# Nanobody variants against an actinomycete monooxygenase

The target is a monooxygenase from Actinomycetes.

Target sequence: MSVEDTPDASEITFVNRFTVHAEPEEFERVFADTAAFMTRQPGFVQHTLVRHAVKPDSYVNIARWRSEADLQLAVRQPEFQAHAAVLRTVSTSEPNVYRPVQERVSGGDGPGGR

Starting nanobody, numbered sequentially along the chain: QVQLVETGGGLVQPGGSLRLSCAASGFTFSSSLMGWARQVPGKGLEWVSRILFYIFIYYQDSVKGRFTISRDNAKSTVYLQMNSLKPEDTAVYYCAKLKSWDDMENALWGQGTQVTVSS

Backbone model:
Amino acid sequence: MSVEDTPDASEITFVNRFTVHAEPEEFERVFADTAAFMTRQPGFVQHTLVRHAVKPDSYVNIARWRSEADLQLAVRQPEFQAHAAVLRTVSTSEPNVYRPVQERVSGGDGPGGR
Amino acid sequence: QVQLVETGGGLVQPGGSLRLSCAASGFTFSSSLMGWARQVPGKGLEWVSRILFYIFIYYQDSVKGRFTISRDNAKSTVYLQMNSLKPEDTAVYYCAKLKSWDDMENALWGQGTQVTVSS
């Protein structure tokens, strides 16, 4: 198994599966407001919200954070809690935490990665 | 070796309150998905509540507004505050450490604590 070349062994991938109970467009608008908050938080790296190819009420958010501690600090803030409350009015979520073990990108997988 | 120790069960009258506690050890508590399940007489085991970190929370519909899950990461403890108790809440309540959000089959369980709601 190849470990990422970065020293950040504490990086996490937060995966949250949503079952949407409202119109998809409403969920996406509510989610976008939450994402706008999260992208400003210390330790946020990136996220991708995906919709299931055939189940219109199924979404997954895949977010990378520099550390679990950074994510926990962000989610304890009152502003996040307000966003989460709105999300719960339109969806049910299944959050899970992962640690990256492999990553590849076109043209390499890090410094010197060919 | 994961250990989960529940306390706080007992006999209470309808409309009363109980607070269950689950002291955890043997794993990194702050990043762990924790929950409470119950076994109601004549039914199988069912999720009552689940919590990840501080804020990602699930409640089954029958307990929403009456039960509150919380955690204290400094004490490695998860709680279930149970208010407005009904006879239907009578069950053995189990603390759980989950490997994933909805995976009852692979959860690790405490011994359980009896909650009895009766006049």

Every structure here, and every gain, loss or tie in binding, is a computational estimate rather than a measurement.

## CDR2 and its neighbouring loops

The first variant changes I to A at position 55 and K to Q at position 99. The binder's I55, in CDR2, rests against target V75, F80 and Q81, while its K99, in CDR3, grazes target N96. With both introduced, the predicted verdict is improvement, and this becomes the current lead.

A55 keeps target V75 and F80 and adds a backbone hydrogen bond to target R88, while Q99 makes no lasting contact. A smaller side chain may let CDR2 settle closer, but neither change can be credited alone.

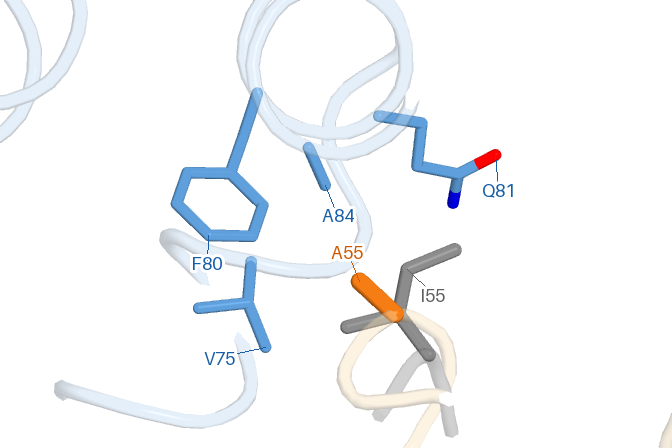
I to A at position 55 near target V75, F80, Q81 and A84, with the old side chain gray, the new one orange and target residues blue. These views use one predicted model apiece and draw its polar contacts as dashes; a bond that most other predictions lack is treated as absent in the text.

Next is F to Y at position 53, where the CDR2 ring lies against target E68, L71, Q72 and V97. If this goes into the binder, binding is expected to improve, so it is carried forward.

Y53 retains those contacts, reaches target V75 and hydrogen-bonds to target E68. Tyrosine probably suits this mixed patch because its ring covers the nonpolar part while its hydroxyl can pair with the carboxylate.

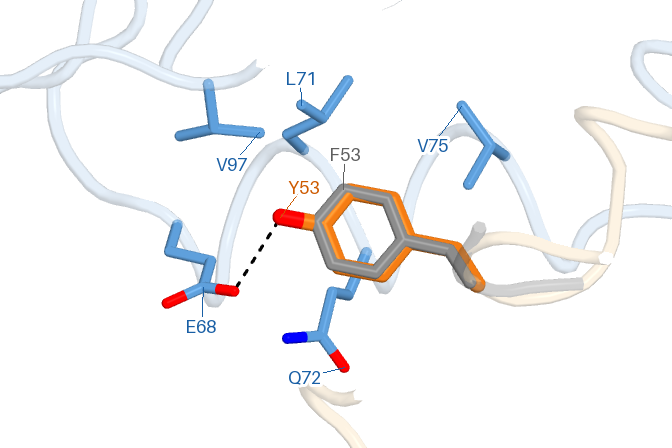
F to Y at position 53, with target E68, L71, Q72, V75 and V97.

Now take Y to Q at position 53 with F to V at position 56. The binder's Y53 holds the patch just described, and its F56 sits among target F14, V75, F80 and P95. This is a far weaker predicted hit than the current lead. No reliable binding pose emerges. Losing two rings plausibly leaves too much space unfilled, though their shares cannot be separated.

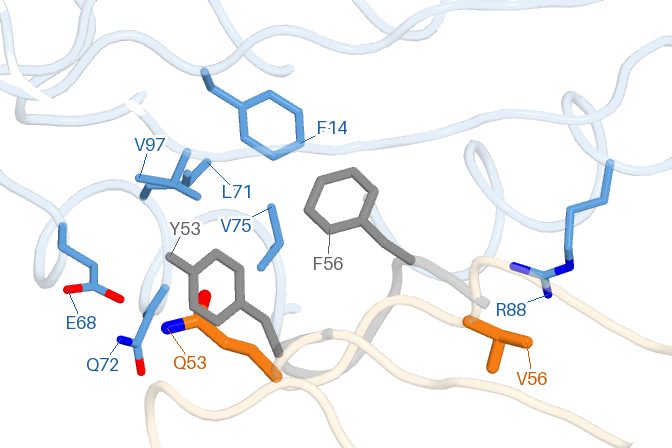
Y to Q at position 53 and F to V at position 56, overlaid on the earlier pose near target F14, E68 and V75.

In CDR1, S to N at position 30 replaces a serine that only brushes target Q72. When you put it in, predicted affinity holds. Asparagine makes the same glancing contact, so its amide apparently adds little, and serine stays.

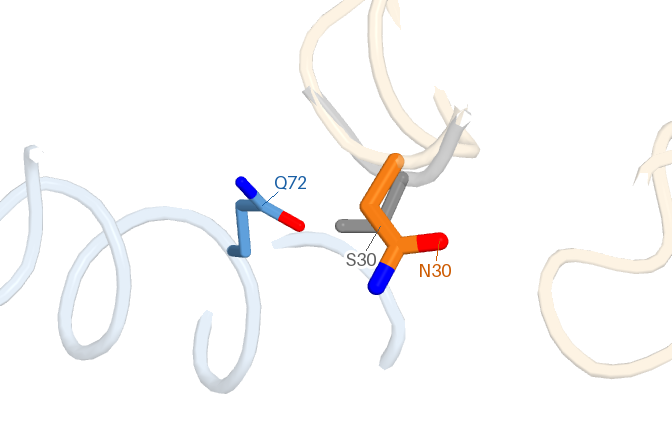
S to N at position 30, with target Q72.

Back in CDR2, Y to R at position 54 replaces a ring lying against target R76. If I had to sum up the prediction, it would be much worse. R54 only skims target R76 and Q81, and binder Y53 loses its contact with target V97. Repulsion between the arginines is a likely cause, along with the loss of a flat packing surface.

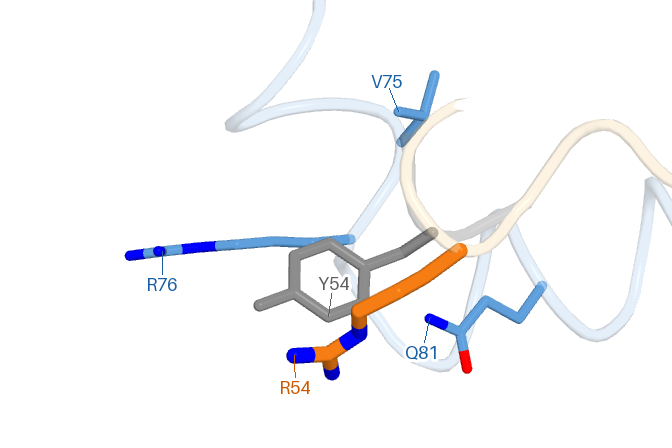
Y to R at position 54, with target V75, R76 and Q81.

## CDR2 around target F14, V75 and R88

F to E at position 56 swaps out the ring nestled among target F14, V75, F80 and P95. This variant probably binds far worse, going by the modelling. It has no dependable pose, and I suspect the cost is placing a carboxylate in a nonpolar hollow.

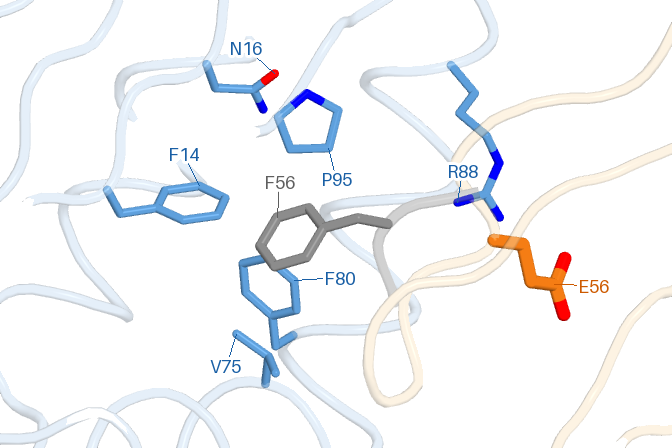
F to E at position 56, overlaid on the earlier pose near target F14, V75, F80 and P95.

Another variant pairs Y to F at position 53 with F to I at position 56, altering the binder's hydrogen-bond partner for target E68 and its ring beside target F14. The computed verdict is severe impairment, with no convincing placement on the target. Phenylalanine at 53 already ranks below tyrosine, and branched isoleucine may add a poor fit at 56, but it is not tested alone.

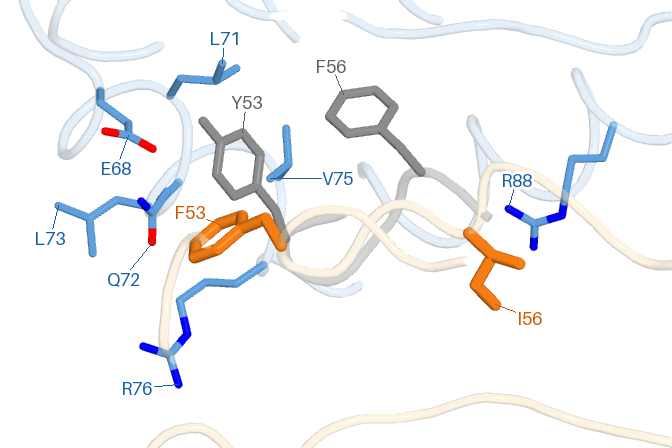
Y to F at position 53 and F to I at position 56, overlaid on the earlier pose near target E68, L71 and V75.

I to Q at position 57 changes a side chain that leans on target R88. If it is introduced, binding is predicted to weaken. Q57 still lies against that arginine and even hydrogen-bonds to it, so the contacts do not explain the drop. Perhaps the bond fails to repay the cost of stripping water from the amide.

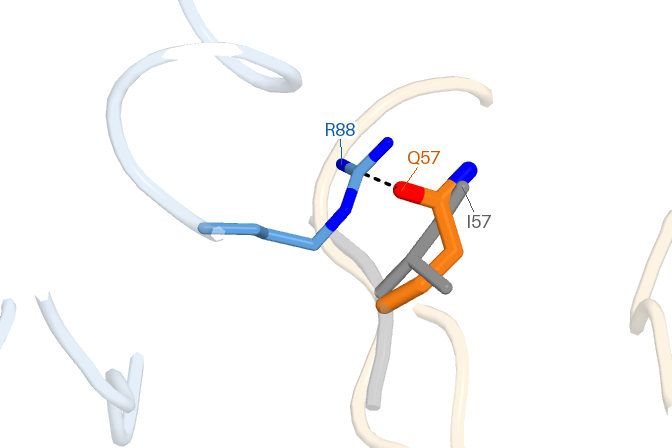
I to Q at position 57, with target R88.

Consider Y to H at position 53 with F to Y at position 56, where the existing rings meet the target's E68 patch and F14 hollow respectively. The modelled result is a much weaker hit than the current lead. No trustworthy pose is found. Keeping both positions aromatic appears insufficient, though either change could be responsible.

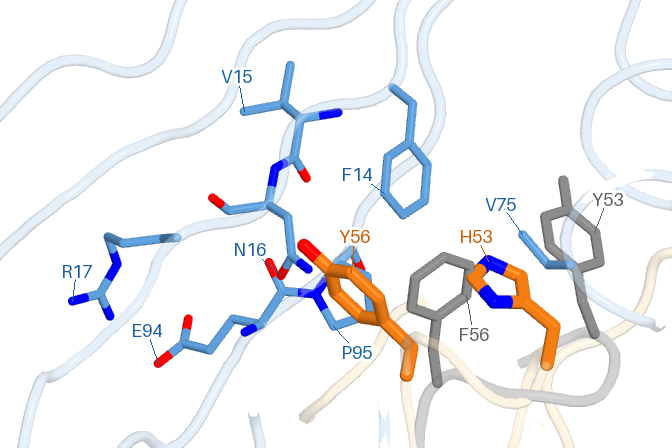
Y to H at position 53 and F to Y at position 56, overlaid on the earlier pose near target F14, N16, V75 and P95.

F to W at position 56 enlarges the ring touching target F14, V75, F80 and P95. When you make this change, computed affinity falls. W56 touches the same four residues, so the difference may lie in shape: the hollow seems to accept an indole more readily than a charge, yet fit phenylalanine best.

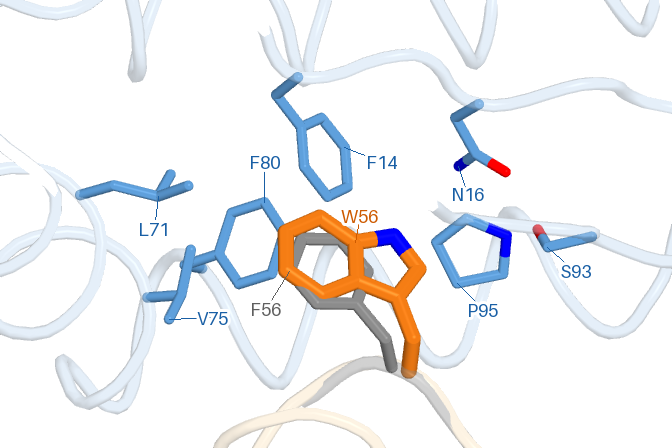
F to W at position 56, with target F14, V75, F80 and P95.

Y to W at position 54 enlarges the ring against target R76. In a word, the prediction is neutral. W54 keeps that contact and adds target Q72, while binder A55 loses target V75. The gain and loss may cancel, and the current lead keeps tyrosine.

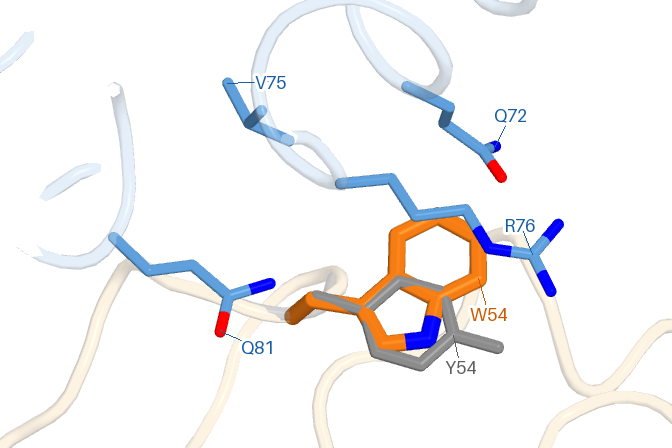
Y to W at position 54, with target Q72, V75, R76 and Q81.

## CDR3 at the target strand, and CDR1

W to I at position 101 replaces a CDR3 residue that covers target E94 and P95 and hydrogen-bonds to the backbone of target S93. This variant is expected to bind far worse. Its pose is uncertain, but isoleucine has neither a broad face nor a side-chain NH, and either loss could matter along this strand.

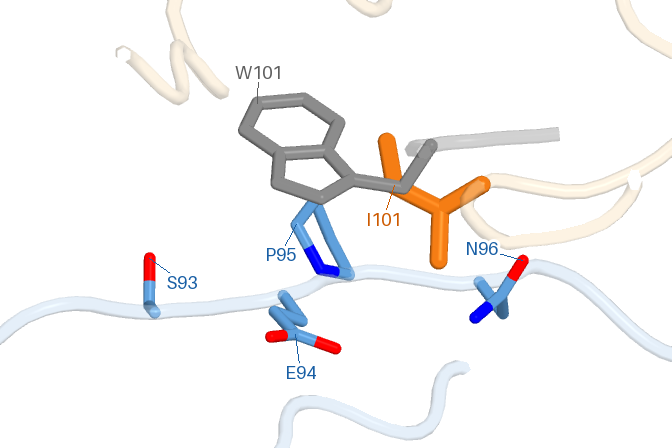
W to I at position 101, with target S93, E94, P95 and N96.

L to A at position 33 trims a CDR1 residue with no persistent target contact. The predicted verdict is improvement, and the variant becomes the current lead.

A33 has no stable contact either, but binder S31 gains a hydrogen bond to target E68. The effect looks indirect, with less bulk perhaps allowing CDR1 to shift toward the target helix.

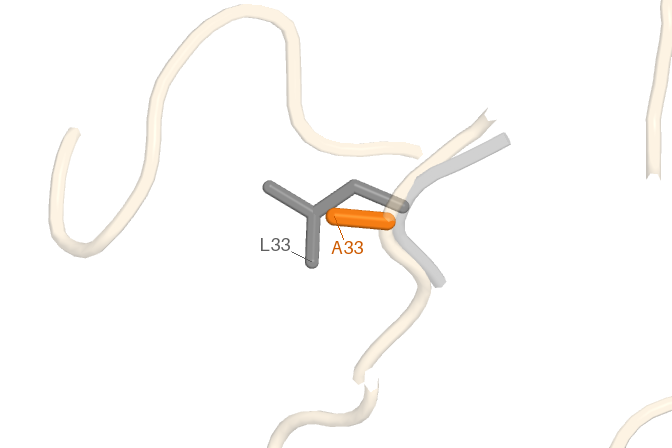
L to A at position 33, with no target residue near enough to draw.

W to Q at position 101 puts an amide in place of the indole against target S93, E94 and P95. If it enters the binder, modelled binding weakens sharply, and no pose can be assigned with confidence. Glutamine can donate a hydrogen bond and isoleucine is nonpolar, so the two results suggest that this site wants both properties in one large, flat side chain.

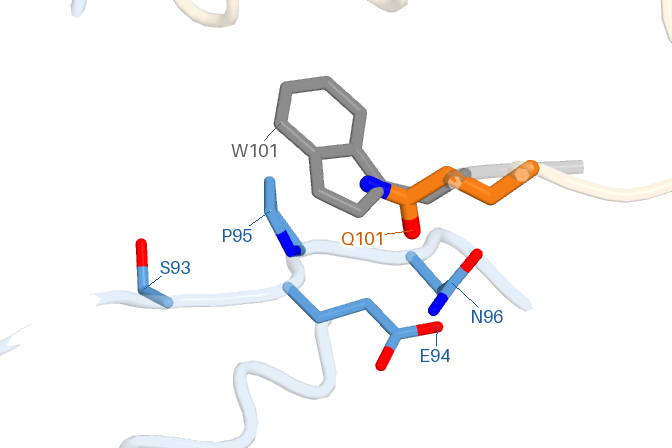
W to Q at position 101, with target S93, E94, P95 and N96.

## CDR2 along the target's E68–R76 helix

Y to K at position 54 exchanges the ring on target R76 for a flexible, positively charged chain. It is predicted to be a far weaker hit than the current lead. There is no credible pose to inspect, but the result echoes arginine here and fits an unfavourable meeting of like charges.

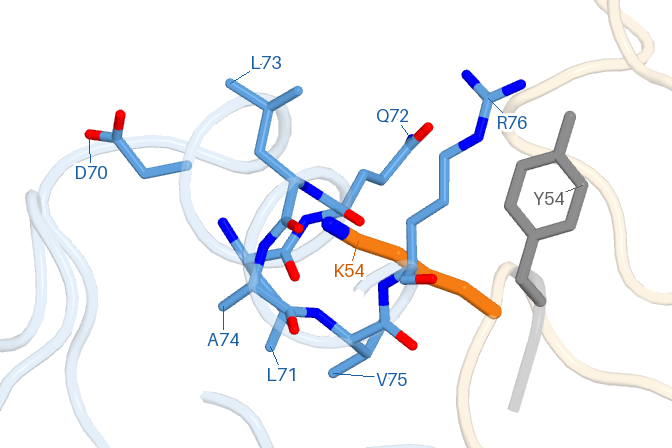
Y to K at position 54, overlaid on the earlier pose near target Q72, V75 and R76.

Y to W at position 53 comes with Y to M at position 54. In the current lead, Y53 hydrogen-bonds to target E68 and also touches L71, Q72 and V97, while Y54 rests on target R76. When you put both in, predicted affinity falls steeply.

W53 keeps the hydrogen bond and packing while adding target F14 and V75, and M54 still meets target R76, so the contacts leave the loss unexplained. Crowding at 53 or the missing ring at 54 could each contribute.

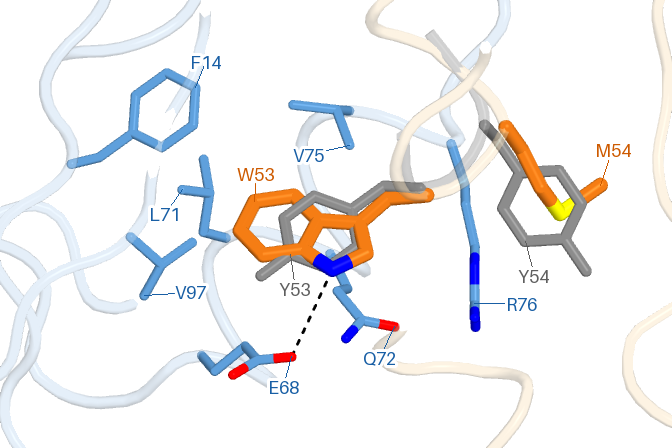
Y to W at position 53 and Y to M at position 54, with target F14, E68, Q72, V75 and R76.

## The whole interface

The best design carries L to A at position 33, F to Y at position 53, I to A at position 55 and K to Q at position 99. It is predicted to bind far better than the start, with a confidently modelled interface.

Final sequence: QVQLVETGGGLVQPGGSLRLSCAASGFTFSSSAMGWARQVPGKGLEWVSRILYYAFIYYQDSVKGRFTISRDNAKSTVYLQMNSLKPEDTAVYYCAKLQSWDDMENALWGQGTQVTVSS

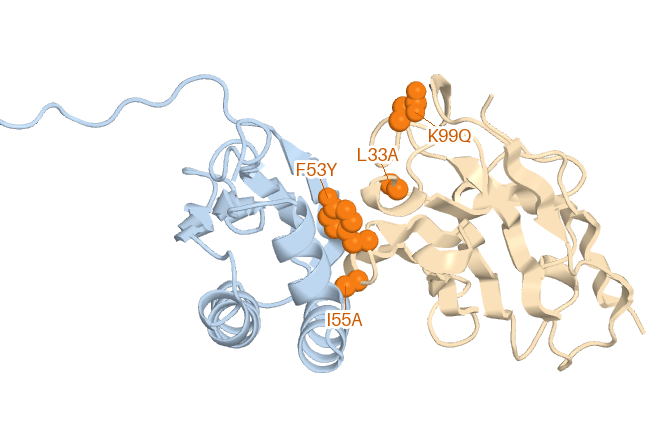
The final complex, with the target pale blue, the binder pale orange and side chains that differ from the start as orange spheres.

The predictions favour four aromatic anchors on the binder. Position 53 prefers tyrosine, which packs against the target helix and hydrogen-bonds to its E68. Position 54 takes tyrosine or tryptophan against target R76, position 56 prefers phenylalanine in the nonpolar hollow, and position 101 wants tryptophan along target S93 to P95.

Around these, the favoured binder has isoleucine at 57 and alanine at 33 and 55, the last tested only alongside Q99. Its S31 and the backbone of S30 hydrogen-bond to target E68 and Q72 respectively, while its L52 and Y58 rest on target P95 and T92.

The predictions argue against positive charge at binder position 54, an acid or extra bulk at 56, and smaller nonaromatic residues at 101. They also caution against choosing a side chain just because it adds a contact or a hydrogen bond.